# Substitutions in a nanobody against a nucleotidyl transferase domain protein

The target was a polymerase nucleotidyl transferase domain-containing protein from Cyanobacteriota.

Target sequence: MEGSCPPTTSTVAAIRRRKRDQRIVLLRQQASALLMDHPNAHLWLFGSWARGDWDAFSDVDLLAIAPSRGEANRLAEAVLEAGMADDVLALSDQEWQERRTGDDPYWRAIGRDALRLSQP

Starting nanobody, numbered sequentially along the chain: QVQLVETGGGLVQAGGSLRLSCAASGSSFRVYTMGWFRQAPGKEREFVATISYSGRRIYYADSVKGRFTISRDNGKNMVYLQMHSLKPEDTAIYYCAAGPGLYFRSESEVDYWGQGTQVTVSS

All structures and changes in binding were predicted computationally, and none was confirmed by measurement.

## Pro100→Val

With Pro100→Val, predicted association deteriorated sharply relative to the starting nanobody, the first template. Pro100, in the binder's CDR3, had rested against target Arg69 and Leu91. The variant could not be placed reliably on the target, so its contacts were unknown. Proline restricts the backbone, and that restraint may have helped shape the loop.

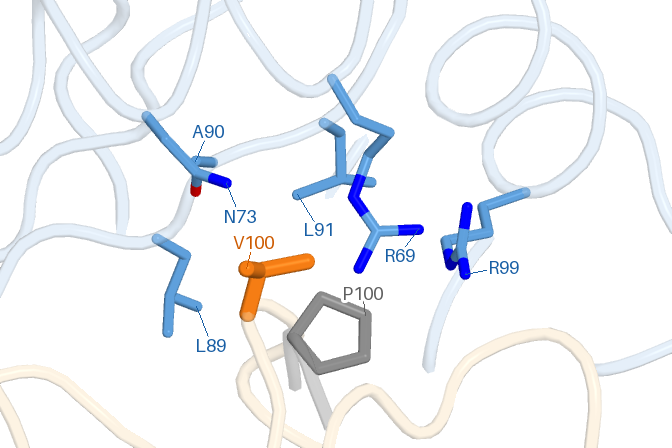
Pro100→Val, with the old side chain in gray, the new one in orange and target residues, including Arg69 and Leu91, in blue. In every panel, a dashed line is a polar contact in that particular model; the discussion ignores those that don't recur across predictions.

## Ser54→Asn + Gly101→Lys + Asp111→Gly

For predicted binding, Ser54→Asn + Gly101→Lys + Asp111→Gly was very harmful. In the template, Ser54 of CDR2 hydrogen-bonded to target Asp87. In CDR3, Gly101 grazed target Leu89 and Trp107, and Asp111 formed a salt bridge with target Arg69. No dependable complex emerged, and the loss could not be assigned to one substitution.

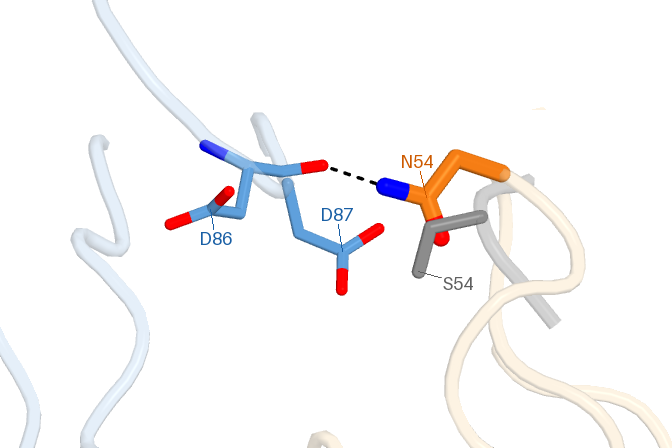
Ser54→Asn beside target Asp86 and Asp87.

## Met34→Ile + Tyr53→Phe + Leu102→Trp

Given Met34→Ile + Tyr53→Phe + Leu102→Trp, the nanobody was expected to bind better, and this variant became the template. In CDR3, Trp102 kept leucine's contacts with target Phe46 and Leu89 and also reached Asp61 and Asp87. Phe53 in CDR2 retained a backbone hydrogen bond to target Asp87 but lost contact with Leu80, while position 34 in CDR1 made no consistent contact before or after. Binder Ser28 gained a backbone hydrogen bond to target Glu77. The broad indole ring plausibly filled its site better, although its contribution was never isolated.

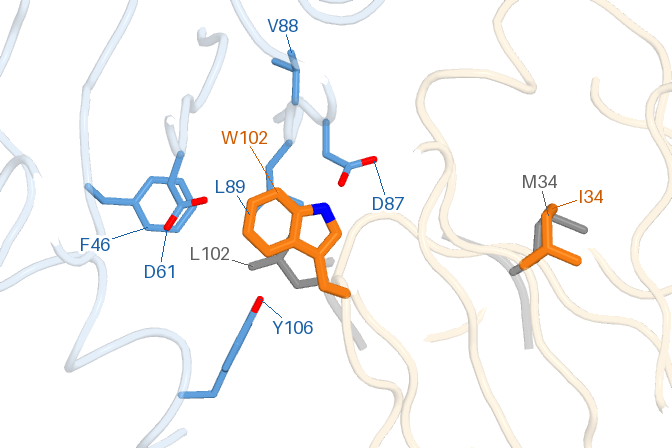
Leu102→Trp and Met34→Ile, shown with target Phe46, Asp61, Asp87 and Leu89.

## Arg56→Phe

Relative to the new template, Arg56→Phe weakened predicted binding. This CDR2 arginine had formed salt bridges with target Asp59 and Asp86. Phenylalanine still lay against Asp86 but made neither bridge, suggesting that bulk could not replace positive charge beside these carboxylates.

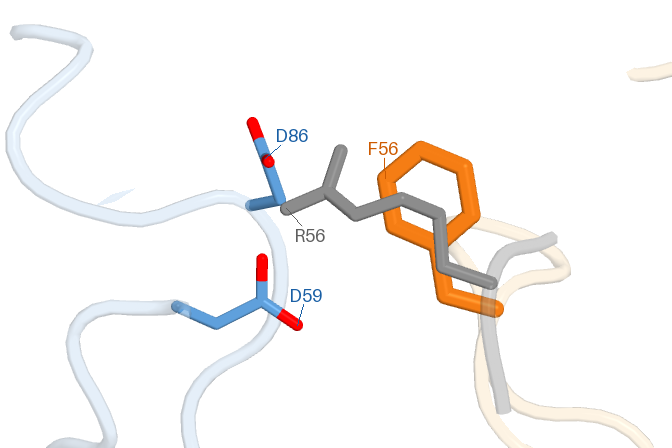
Arg56→Phe near target Asp59 and Asp86.

## Ser54→Asp

With Ser54→Asp, modelled association deteriorated greatly. Binder Ser54 had touched target Asp86 and hydrogen-bonded to Asp87 through both backbone and side chain. The variant's placement was uncertain, but repulsion was a reasonable explanation, since a carboxylate had replaced a small hydrogen-bond donor next to two acidic residues.

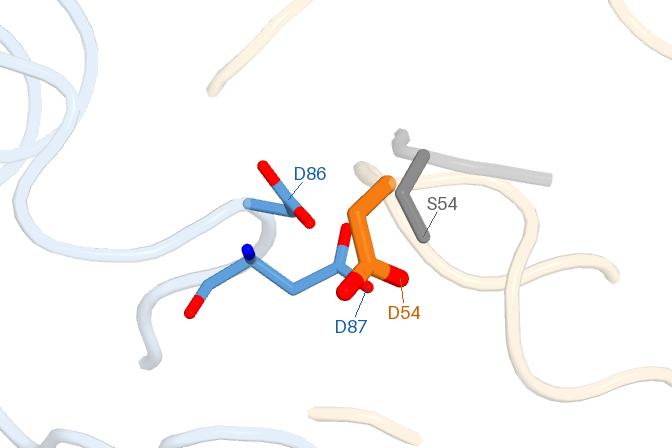
Ser54→Asp laid onto the template's pose, beside target Asp86 and Asp87.

## Val31→Gln + Phe53→Asn + Arg56→Asp

Val31→Gln + Phe53→Asn + Arg56→Asp was computed to be very harmful to binding. In the template, Val31 of CDR1 touched target Ala76, the Phe53 backbone bonded to target Asp87, and Arg56 paired with target Asp59 and Asp86. The variant had no trustworthy bound structure. Charge reversal at position 56 probably contributed, but the three effects could not be separated.

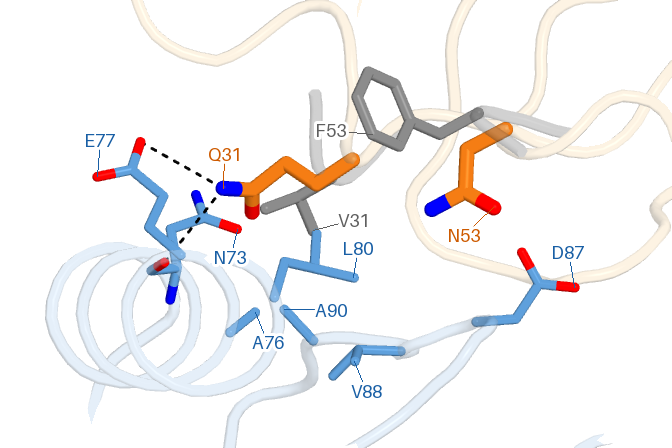
Val31→Gln and Phe53→Asn, shown with target Ala76, Leu80 and Asp87.

## Ser28→Gln + Tyr32→Trp + Ser54→Arg

Given Ser28→Gln + Tyr32→Trp + Ser54→Arg, the nanobody was predicted to bind far worse. In CDR1, Gln28 exchanged hydrogen bonds to target Glu77 for one to Asn73, and Trp32 lay against target Arg69 without tyrosine's hydrogen bond. Arg54 kept the backbone bond to target Asp87 but lost the side-chain bond, and binder Arg57 lost its salt bridge to the same aspartate. The long Arg54 side chain may have disturbed this network despite its complementary charge, though the CDR1 changes could also have mattered.

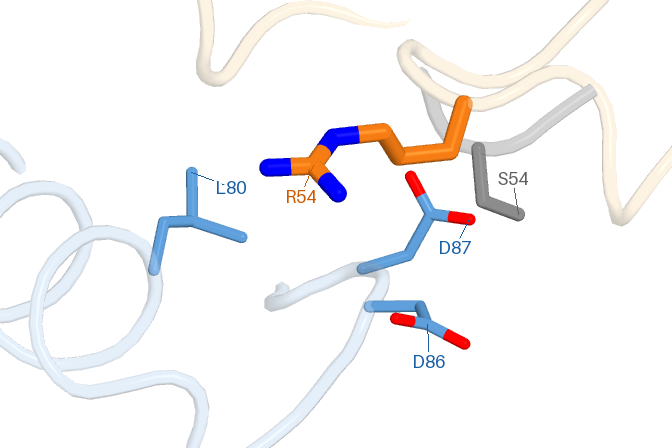
Ser54→Arg near target Leu80, Asp86 and Asp87.

## Asp111→Gly

Compared with the template, Asp111→Gly alone reduced predicted binding. The binder lost its salt bridge to target Arg69, and glycine made no lasting contact in its place. A new hydrogen bond between binder Tyr32 and target Asn73 apparently did not compensate.

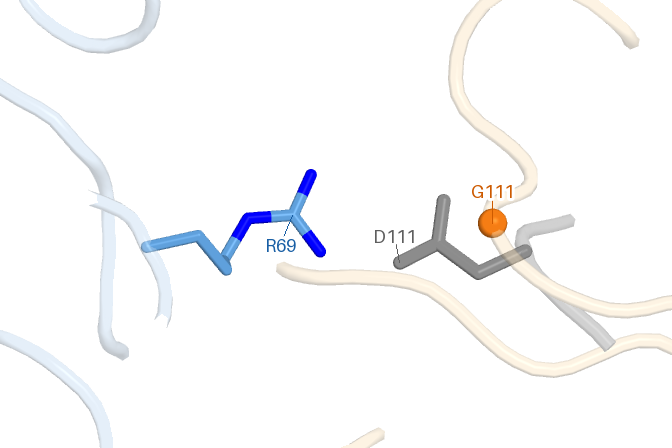
Asp111→Gly beside target Arg69.

## Ser52→Gly + Ser54→Asn + Arg56→Gln

With Ser52→Gly + Ser54→Asn + Arg56→Gln, computed association fell steeply. Both CDR2 serines had hydrogen-bonded to target Asp87, and Arg56 had bridged to target Asp59 and Asp86. The new contacts could not be established, but removing two hydroxyls and a positive charge together probably left the loop poorly matched to this acidic patch.

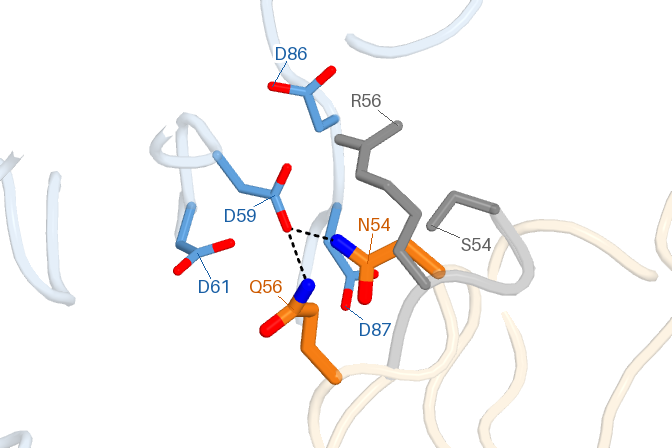
Ser54→Asn and Arg56→Gln near target Asp59, Asp61, Asp86 and Asp87.

## Arg105→Tyr

For predicted binding, Arg105→Tyr was beneficial, and it was carried into the template. This CDR3 arginine had formed a salt bridge with target Asp104, whereas tyrosine packed against both Asp104 and Pro105 of the target. Aromatic rings often sit well on proline, which may have outweighed the lost charge pair. Elsewhere, binder Trp102 reached target Val88 and binder Glu109 paired with target Arg99, while binder Ser28 lost its backbone bond to target Glu77.

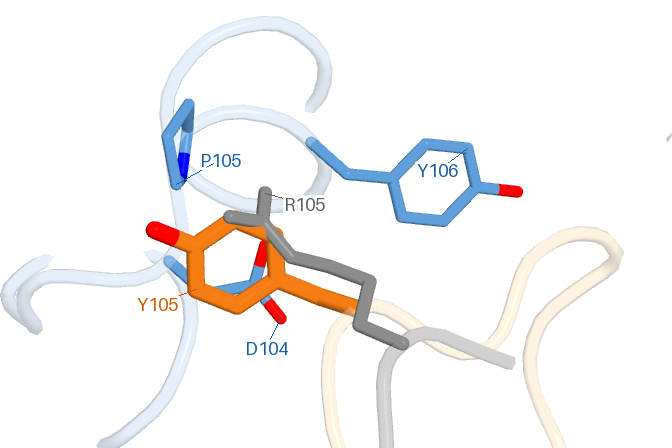
Arg105→Tyr beside target Asp104, Pro105 and Tyr106.

## Arg57→His

Against the updated template, Arg57→His lowered predicted binding. Arg57 in CDR2 had formed salt bridges with target Asp59, Asp61 and Asp87, but histidine merely touched Asp87. Being shorter and mostly neutral, it presumably could not span the carboxylate cluster. Among other shifts, binder Trp102 lost contact with target Val88.

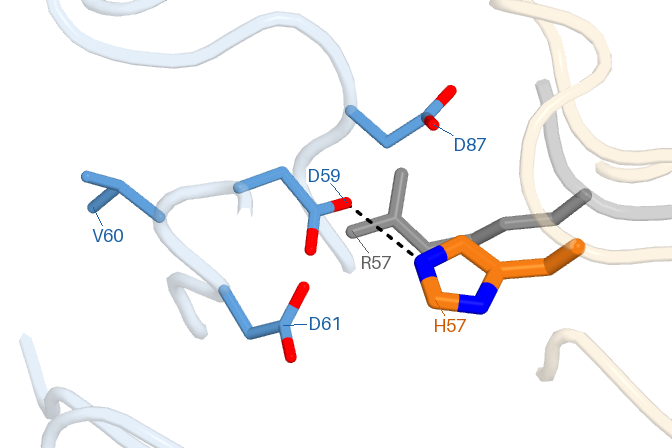
Arg57→His near target Asp59, Asp61 and Asp87.

## Arg56→Tyr

With Arg56→Tyr, modelled association deteriorated. The binder's salt bridge to target Asp59 disappeared, and tyrosine lay against target Asp86. Binder Tyr105 also lost contact with target Pro105. As with phenylalanine, the missing charge was the likely cause, and a hydroxyl on the ring did not appear to make up for it.

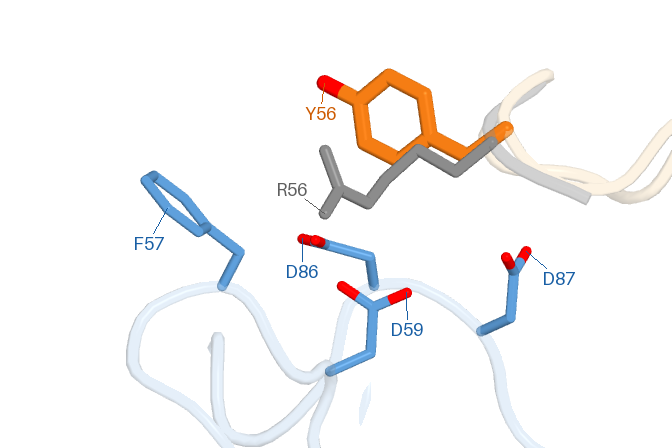
Arg56→Tyr near target Phe57, Asp59, Asp86 and Asp87.

## Ser28→Asp

Given Ser28→Asp, the nanobody was expected to bind worse. The new CDR1 residue preserved serine's contact with target Asn73 and added a hydrogen bond to it, but also brought a negative charge close to target Glu77. Repulsion may have outweighed both that bond and the extra packing gained by binder Arg30 and Val31.

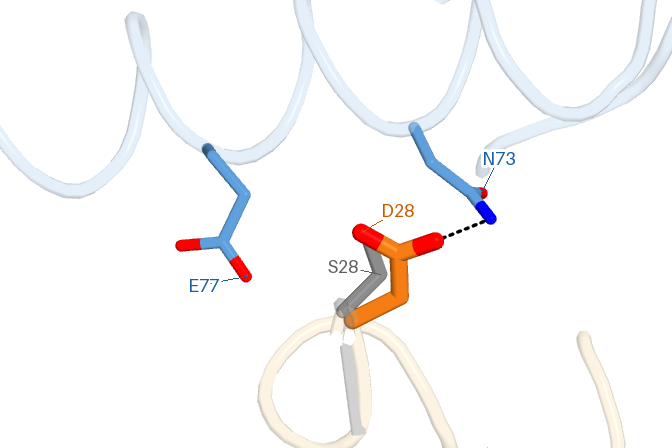
Ser28→Asp beside target Asn73 and Glu77.

## Glu109→Arg

Glu109→Arg was predicted to benefit binding and joined the template. Glu109 in CDR3 had paired with target Arg99 and hydrogen-bonded to target Trp107, but lay near the like charge of target Asp104. Arginine instead formed salt bridges with target Glu98 and Asp104 and packed against Arg99 and Asp104. Although it now faced a like charge in Arg99, a cation seemed the better match for this mixed but mainly acidic surface.

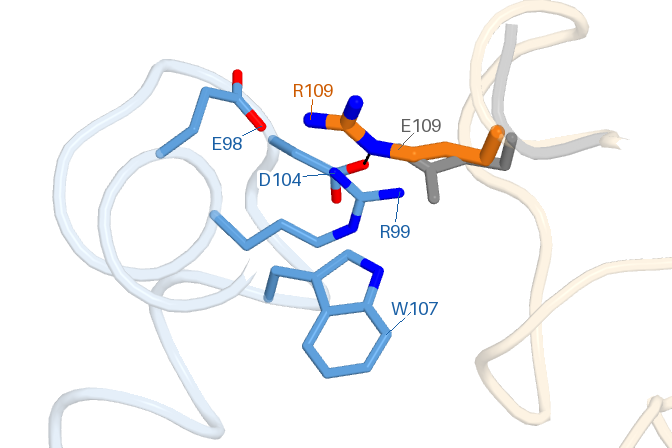
Glu109→Arg among target Glu98, Arg99, Asp104 and Trp107.

## Tyr103→Gln

Relative to that template, predicted binding declined with Tyr103→Gln. Either side chain touched target Tyr106, but neighbouring CDR3 contacts were lost: binder Pro100 left target Arg69, and binder Tyr105 left target Asp104 and Pro105. The aromatic ring may therefore have helped position the rest of the loop.

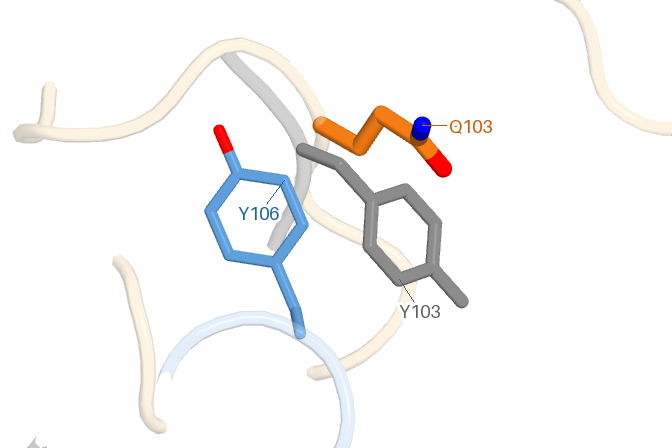
Tyr103→Gln beside target Tyr106.

## Ser28→Lys

With Ser28→Lys, predicted association held about level, and the template kept serine. Lysine maintained contact with target Asn73 but lost the hydrogen bond to target Glu77. That glutamate instead formed a salt bridge with binder Arg30 and touched binder Val31, which may have balanced the loss.

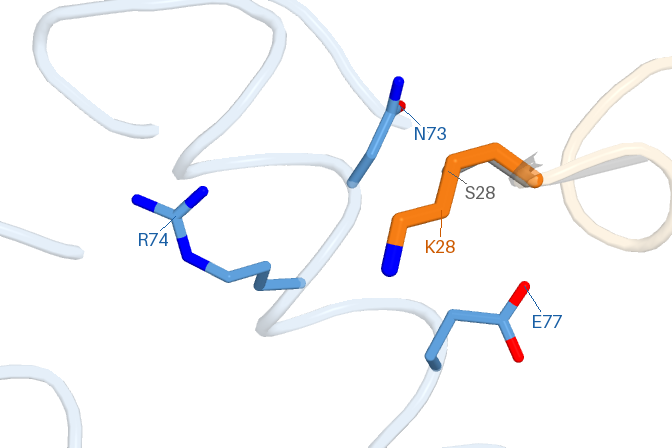
Ser28→Lys near target Asn73, Arg74 and Glu77.

## Ser52→Tyr + Phe53→Pro + Arg56→Thr

For computed binding, Ser52→Tyr + Phe53→Pro + Arg56→Thr was severely harmful. Binder Tyr52 touched target Leu89 in place of serine's hydrogen bond to Asp87. Pro53, which had no backbone NH, lost the backbone bond to that aspartate, and Thr56 only brushed target Asp59, formerly a salt-bridge partner. Binder Trp102 also lost contact with target Phe46. The CDR2 polar network appeared to have broken down, with no single substitution identifiable as the cause.

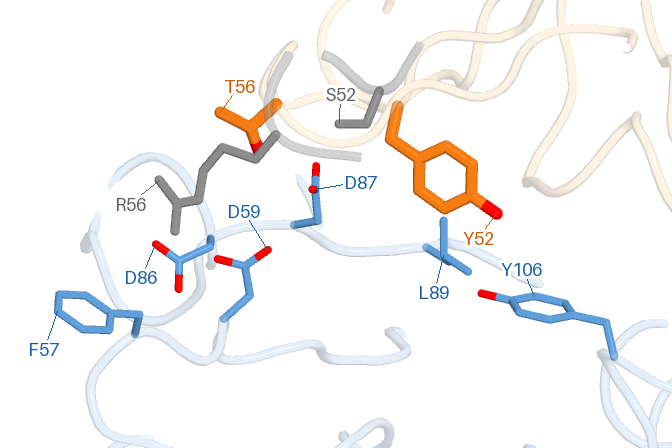
Arg56→Thr and Ser52→Tyr, shown with target Asp59, Asp86, Asp87 and Leu89.

## Asp111→Trp

Given Asp111→Trp, the nanobody was predicted to bind worse. Tryptophan spread across target Arg69, Leu91 and Glu95 but gave up the salt bridge to Arg69, which also lost its contacts with binder Tyr32 and Pro100. Together with the glycine variant, this suggested that negative charge mattered more here than added surface.

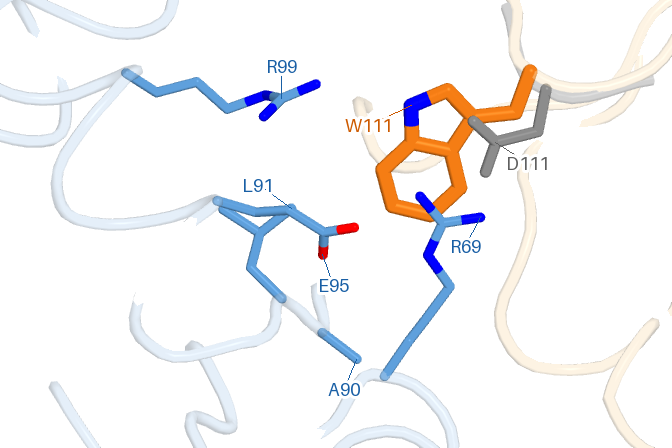
Asp111→Trp near target Arg69, Leu91 and Glu95.

## Met34→Ile + Tyr53→Phe + Leu102→Trp + Arg105→Tyr + Glu109→Arg

The best design carried these five substitutions. It was predicted to bind far better than the starting nanobody, and its interface was modelled with confidence.

Final sequence: QVQLVETGGGLVQAGGSLRLSCAASGSSFRVYTIGWFRQAPGKEREFVATISFSGRRIYYADSVKGRFTISRDNGKNMVYLQMHSLKPEDTAIYYCAAGPGWYFYSESRVDYWGQGTQVTVSS

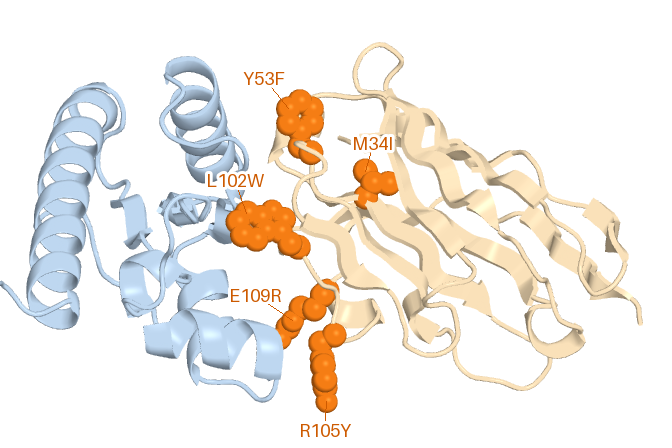
The final complex, with the target in pale blue, the binder in pale orange and the side chains that differ from the start as orange spheres.

## What the predictions favored

At the acidic patch formed by target Asp59, Asp61, Asp86 and Asp87, the predictions favored arginines at binder positions 56 and 57 and a small hydroxyl side chain at 54. Binder Ser52 and the backbone of residue 53 completed the hydrogen bonding to Asp87, although neither position was changed alone.

In CDR3, they favored proline at 100 and aromatic residues at 102, 103 and 105, with the evidence for Trp102 coming from a combined variant. Charges did best when matched locally: binder Arg109 with target Glu98 and Asp104, and binder Asp111 with target Arg69.

The predictions disfavored acidic residues at binder positions 28 and 54, although 28 tolerated lysine. They also weighed against replacing several polar CDR2 residues at once, and against trading the salt bridges at 56, 57 or 111 for neutral bulk.